# Mutations in a minibinder against a head stabilization/decoration protein

The target is a head stabilization/decoration protein, of which the sequence shown may represent a single domain.

Target sequence: MITAQYSDIVLGKVDSSDAGYNFKEMEITLTEHHHAGTVVTKTGTIANDDGSDVYGVLVDRALVKDAGKVHLAEPLQTGQKYKLVVAVHGVTFAKDKLLGSNGEAAKQAVIEKLEALGNKVHVQTLGEE

The site spans helices, strands and loops of the target. It combines hydrophobic side chains, including Tyr6, Phe23, Leu72 and Val85, with charged ones such as Glu25, Asp60, Arg61 and Lys83.

Starting 81-residue minibinder: GDREFLRFSYDILKAYRDGIASEEDIYNIERMLLQGEYIEDPDLDINMRLAFFELFDFVKDKEDLIRRVEKVLRFLERLLQ

Predicted structure:
């Protein structure tokens, strides 16, 4: 069960008032590995681990089923196409929420490509003392 | 068009705040946004999606939902004025 939401993934954005700079809409056919935080290509498929085709990060709501919490929307269906929001420029992401192939943590090459595209990937500082 | 969908969304959210509409009515707005057929201006569509993101996940209780709805209502009022 995937519980990440927009505010868990997007920590901030630069030049912040123009949503069209930071975000794009994409038609995405959902797979079981598309979640909030998934790094995607220009066509909405999951980006390759070598970072070659990174476009942005899916920040729209994920498939969510969470017992005991208020949830207003039905889960999205795998195999269906949806118009979803992808963060593409000037966004600060939480590194530990970024996903790549097979629903696993995004690889370093993907992280580096996101930064080359004009984003920042923030590392949580739990061990920084 | 786009303004008609904004007015529809506003009226539904206001009805929810006022106890007339249900949570399912809010969900129907998101379903319409996800279909991609109701807003032509992509910047407006993105702004609507952003405003709605936190309405649907991890809401603590009904008071929390109403506060979020009020935030979205203020956003829509600015667009409709």
């Amino acid at each position: 069960m995937i519980t990440a939401q927009y505010s868990d993934i997007v920590l901030g954005k630069v030049d912040s008032s123009d949503a069209g700079y930071n975000f794009k809409e994409m038609e995405i056919t959902l797979t079981e590995h598309h979640h909030a935080g998934t790094v995607v290509t220009k066509t909405g498929t999951i980006a390759n681990d070598d970072g070659s085709d990174v476009y942005g990060v899916l920040v729209d709501r994920a498939l969510v089923k969470d017992a005991g919490k208020v949830h207003l929307a039905e889960p999205l269906q795998t195999g269906q196409k949806y118009k979803l929001v992808v963060a593409v420029h000037g966004v600060t992401f939480a590194k530990d929420k970024l996903l790549g192939s097979n629903g696993e943590a995004a690889k370093q090459a993907v992280i580096e490509k996101l930064e080359a595209l004009g984003n920042k990937v923030h590392v949580q500082t739990l061990g920084e003392e | 068009g786009d303004r008609e969908f904004l007015r529809f969304s506003y009226d539904i959210l206001k009805a929810y705040r006022d106890g007339i509409a249900s949570e399912e009515d809010i969900y129907n707005i998101e379903r319409m946004l996800l279909q991609g057929e109701y807003i032509e201006d992509p910047d407006l569509d993105i702004n609507m999606r952003l405003a709605f993101f936190e309405l649907f996940d991890f809401v603590k209780d009904k008071e929390d939902l109403i506060r979020r709805v009020e935030k979205v209502l203020r956003f829509l009022e600015r667009l409709l004025q």

The binder meets this site mainly through helices 2 and 3. All effects on binding are estimated from computed structures, and none has been tested experimentally. Each design is built on and compared with the current lead, initially the starting sequence.

## Design 1: G36K and F53Y

The G36K and F53Y pair ranks worse and is not kept. In the current lead, loop residue Gly36 grazes target Lys83, while Phe53 in helix 3 rests on target Tyr6, Asp60 and Val85. The variant cannot be placed reliably, so neither mutation can be singled out.

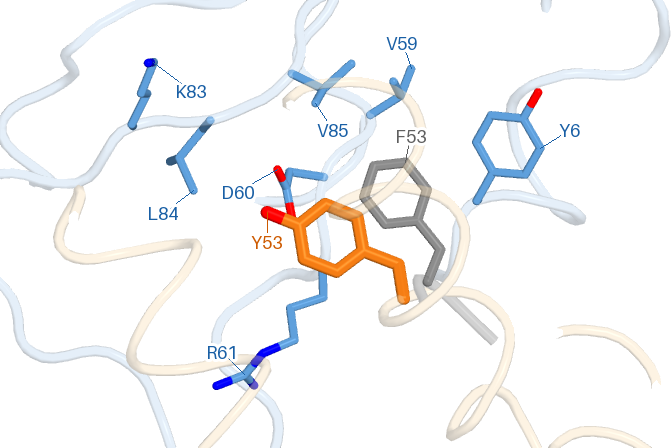
F53Y laid onto the earlier pose, with the old side chain gray, the new one orange and target residues, including Tyr6, Asp60 and Val85, blue. These views use one predicted model apiece and draw its polar contacts as dashes; the text counts only contacts that most of the models share.

## Design 2: L34F

With L34F, the design ranks lower, leaving the starting sequence in the lead. Leu34 in helix 2 has no consistent target contact, and the variant's pose is too uncertain for contacts to explain the result.

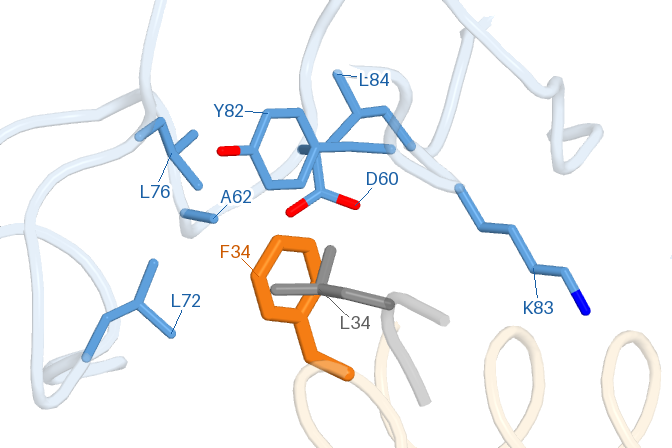
L34F with target Ala62, Leu72, Leu76, Tyr82 and Leu84.

## Design 3: L34F and F58N

Combining L34F with F58N strengthens the modelled interaction, and both are carried forward. Phe34 reaches a hydrophobic patch formed by target Ala62, Leu72, Leu76, Tyr82 and Leu84. In the binder loop, Phe58 lies against target Gln5 and Lys69, whereas Asn58 makes a backbone hydrogen bond to target Gln5 and a hydrogen bond to Ser7. Since L34F alone ranks lower, Asn58 helps in this background, perhaps by settling a pose that seats the ring.

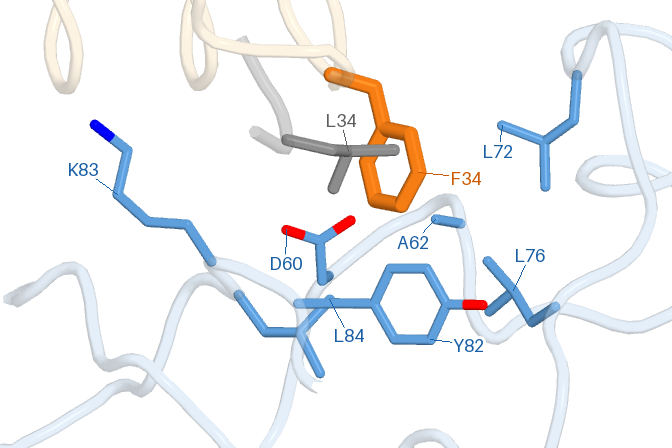
L34F in the double mutant, with target Ala62, Leu72, Leu76, Tyr82 and Leu84.

## Design 4: Y27S

Y27S leaves the ranking about the same and is not adopted. Tyr27 in helix 2 leans on target Val70 and His71, which the short serine only brushes. The ring's contact with this loop appears to contribute little.

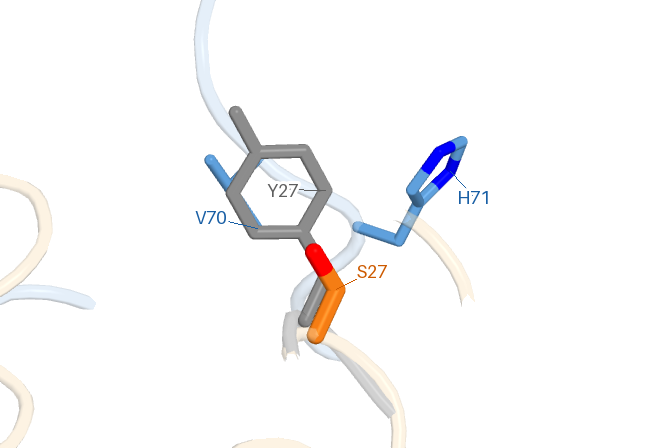
Y27S beside target Val70 and His71.

## Design 5: R31M and R49E

R31M together with R49E ranks far worse, and both are dropped. Arg31 in helix 2 hydrogen-bonds to the backbone of target Val70 and contacts His71 and Leu72. Arg49 in helix 3 forms salt bridges with target Glu25 and Asp60 and a hydrogen bond to the Lys83 backbone. Placing glutamate near two acids plausibly causes repulsion, but the variant has no dependable pose and the mutations are not tested separately.

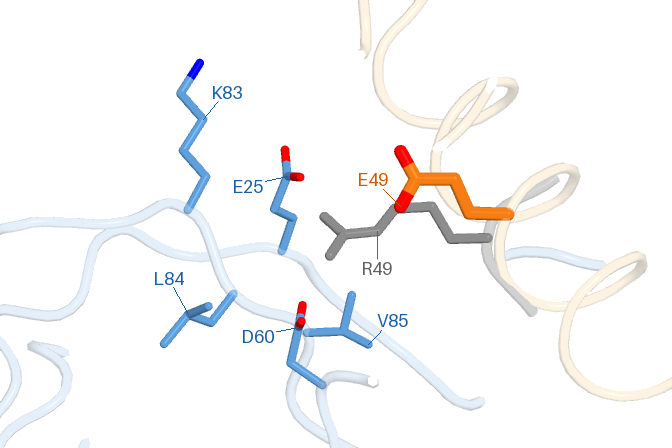
R49E with target Glu25, Asp60, Lys83 and Val85.

## Design 6: D45R

D45R ranks better and becomes the current lead. Asp45 in helix 3 pairs with target Lys83 but sits near the like charge of target Glu25. Arginine reverses this arrangement, bridging to Glu25 while lying near Lys83. Each has one favorable and one unfavorable neighbor, which suggests that complementing Glu25 matters more.

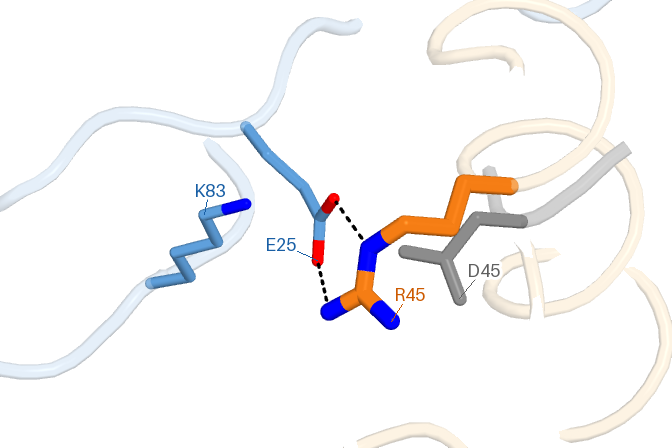
D45R with target Glu25 and Lys83.

## Design 7: Q35F

The ranking is essentially unchanged by Q35F, so glutamine stays. Gln35 in helix 2 skims target Leu72, Ala73 and Glu74. Phenylalanine settles against Leu72, apparently too modest a gain to matter.

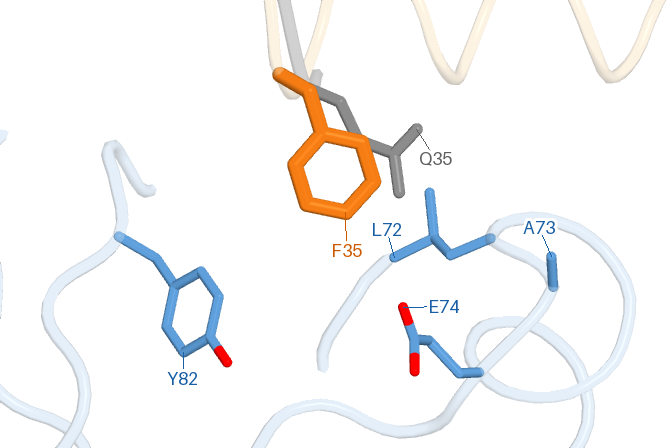
Q35F near target Leu72, Ala73 and Glu74.

## Design 8: F34V

The modelled interaction gets weaker with F34V, and Phe34 is retained. Valine still meets target Ala62 and Leu72 but loses Ala73, Leu76, Tyr82 and Leu84. Although hydrophobic, it seems too short to span the patch.

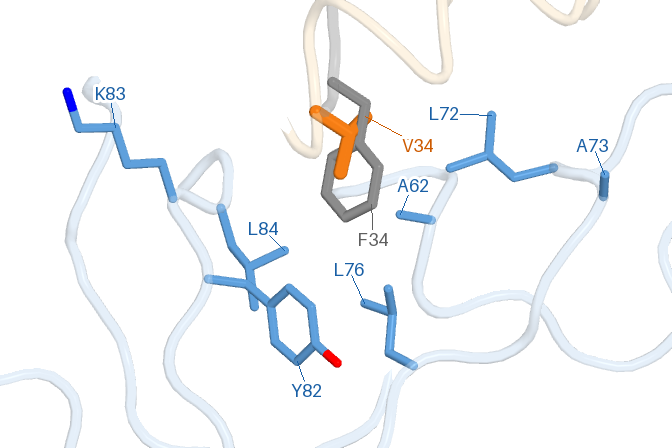
F34V with target Ala62, Leu72, Leu76, Tyr82 and Leu84.

## Design 9: E54Y

E54Y ranks about level with the current lead and is set aside. Glu54 in helix 3 makes only glancing contact with target Tyr6 and Lys13 here, and tyrosine finds no stable partner, so the interface changes little.

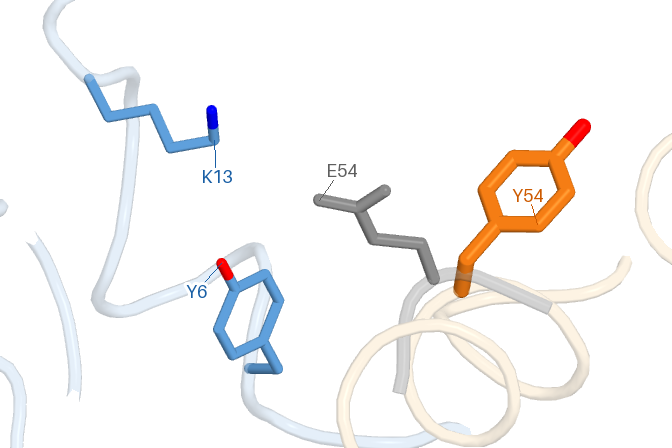
E54Y near target Tyr6 and Lys13.

## Design 10: R31Y

R31Y makes no clear difference to the ranking and is not kept. Arg31 rests on target Leu72, whereas tyrosine just reaches target His71. Elsewhere, binder Arg49 and Asp57 gain hydrogen bonds to the target backbone, which may offset the lost packing.

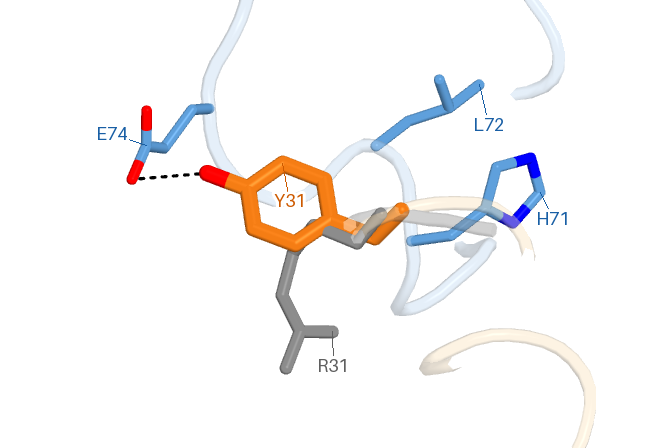
R31Y alongside target His71, Leu72 and Glu74.

## Design 11: N47M

With N47M the ranking holds roughly steady, and asparagine remains. Asn47 in helix 3 hydrogen-bonds to target Asp18 and the Ala19 backbone, while methionine merely grazes Ala19. These bonds may offer little net benefit, as is common when water competes for polar groups.

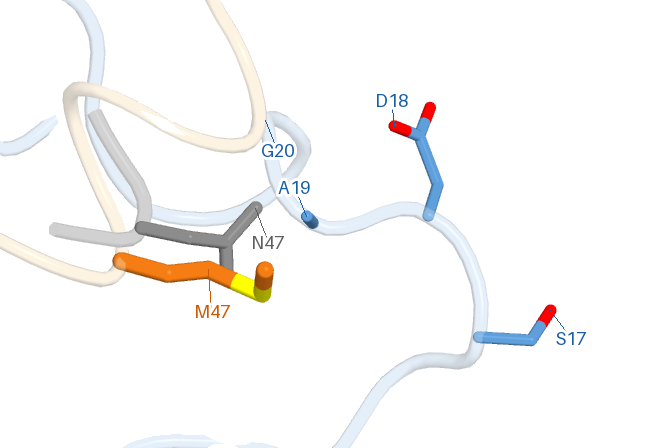
N47M beside target Ser17, Asp18, Ala19 and Gly20.

## Design 12: F34S

F34S ranks lower and is discarded. Serine gives up the whole hydrophobic patch covered by Phe34, making only a marginal contact with target Lys83. As with valine, the likely cause is lost nonpolar burial.

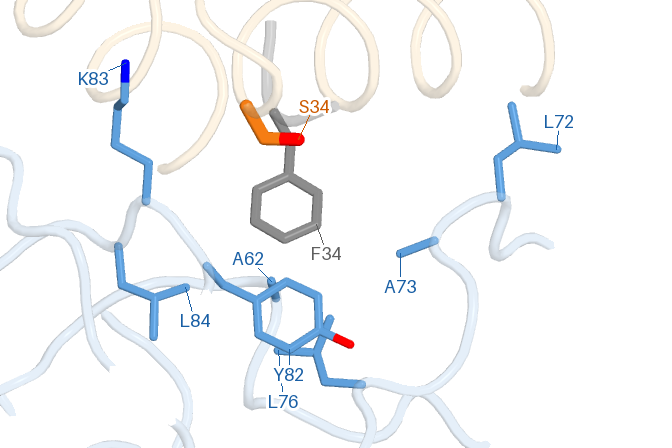
F34S with target Ala62, Leu76, Tyr82, Lys83 and Leu84.

## Design 13: F56L

F56L ranks higher and is carried forward. Phe56 in helix 3 lies against target Arg61, which leucine hardly reaches. However, binder Asp57 gains a salt bridge to that arginine and a hydrogen bond to the target Tyr6 backbone, and binder Asn58 gains one to target Gln5. The smaller side chain may make room for these polar contacts.

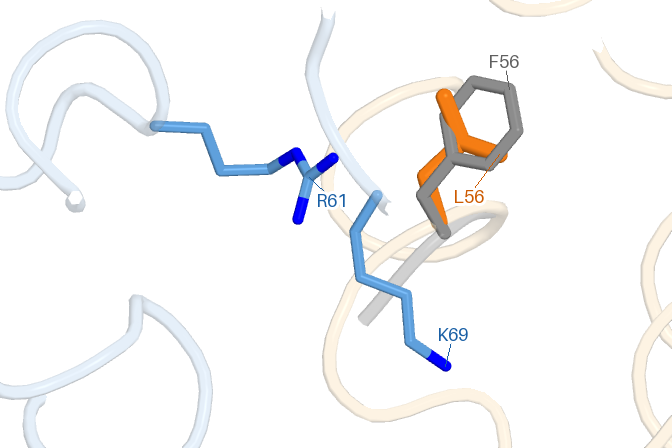
F56L with target Arg61 and Lys69.

## Design 14: L50I

With L50I the modelled interaction gets stronger, giving a new lead. Leu50 in helix 3 contacts target Tyr6, Ala19 and Phe23, and isoleucine keeps only the last two. Its different branching may fit better, but the contacts alone do not account for the gain.

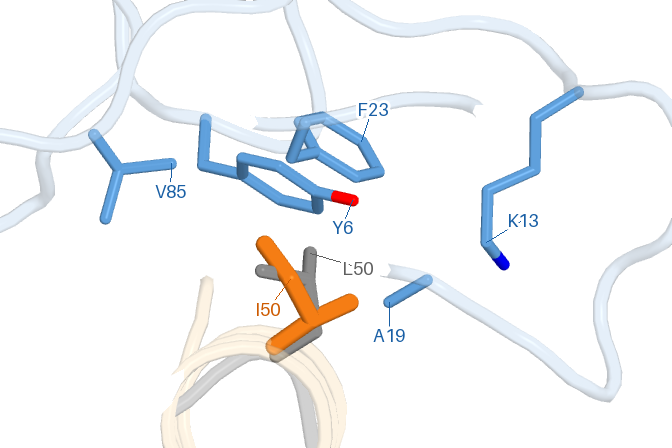
L50I among target Tyr6, Ala19 and Phe23.

## Design 15: E54I

E54I ranks worse, so glutamate stays. In the current lead, Glu54 now forms a salt bridge with target Lys13, whereas isoleucine only skims target Tyr6. Losing this pair probably explains the decline, and the neutral E54Y result comes from a lead that lacks it.

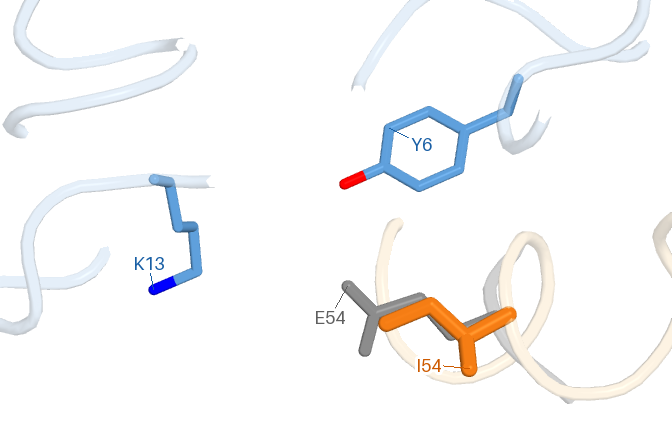
E54I near target Tyr6 and Lys13.

## Design 16: L56D

L56D weakens the modelled interaction and is not adopted. Aspartate turns leucine's faint contact with target Arg61 into a salt bridge. Binder Asp57 already pairs with that arginine, so an adjacent carboxylate may cost more in repulsion and desolvation than it returns.

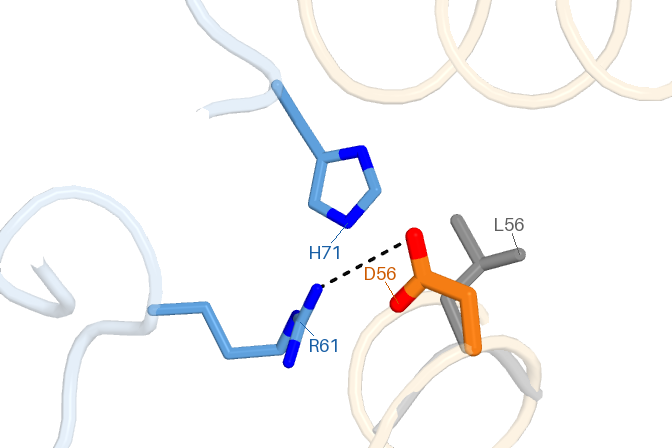
L56D with target Arg61 and His71.

## Design 17: I20R and R31F

The combination of I20R and R31F ranks better, and both are kept. Binder loop position 20 makes no lasting target contact as either residue. Arg31 lies against target His71 in the current lead, while Phe31 has no steady partner. Binder Tyr27 gains contact with target Lys69, but Phe34 loses target Leu72 and Leu84. These shifts offer no clear explanation, and neither mutation can be credited alone.

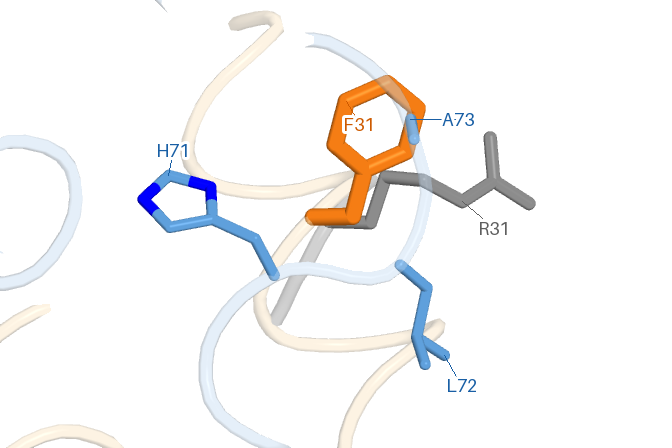
R31F near target His71, Leu72 and Ala73.

## The design carrying I20R, R31F, L34F, D45R, L50I, F56L and F58N

Design 17 is the best overall. It ranks far better than the starting sequence, and its interface is predicted with confidence.

Final sequence: GDREFLRFSYDILKAYRDGRASEEDIYNIEFMLFQGEYIEDPDLRINMRIAFFELLDNVKDKEDLIRRVEKVLRFLERLLQ

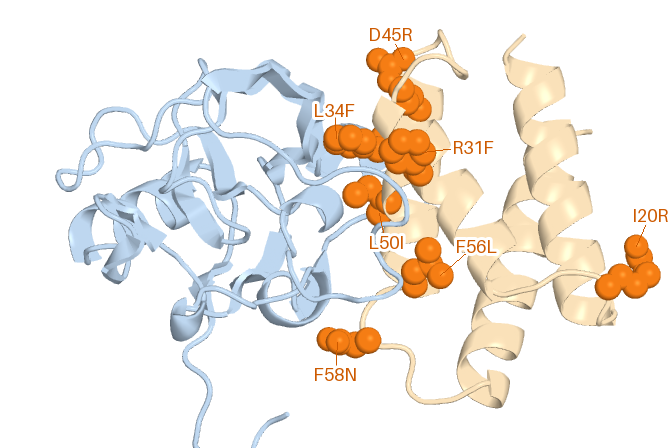
The final complex, with the target pale blue, the binder pale orange and side chains that differ from the start as orange spheres.

## What the predictions favor at this site

The predictions favor a large hydrophobic side chain at binder position 34, where phenylalanine covers target Ala62, Leu76 and Tyr82, accompanied by a small polar asparagine at 58. On helix 3, Ile46, Ile50 and Phe53 together cover target Tyr6, Ala19, Phe23 and Val85, with isoleucine preferred over leucine at 50.

Complementary charges surround this packing in the model. Binder Arg45 and Arg49 engage target Glu25, with Arg49 also reaching target Asp60. Binder Glu54 pairs with target Lys13, and binder Glu30 and Asp57 with target Arg61, beside which leucine is the preferred residue at 56. Binder positions 27, 31, 35 and 47 tolerate the single mutations tried.

The predictions argue against shrinking binder residue 34, removing the Glu54 salt bridge once it forms, and placing phenylalanine or aspartate at 56. An acid at binder position 49 is probably also best avoided, although that evidence comes from a double mutant.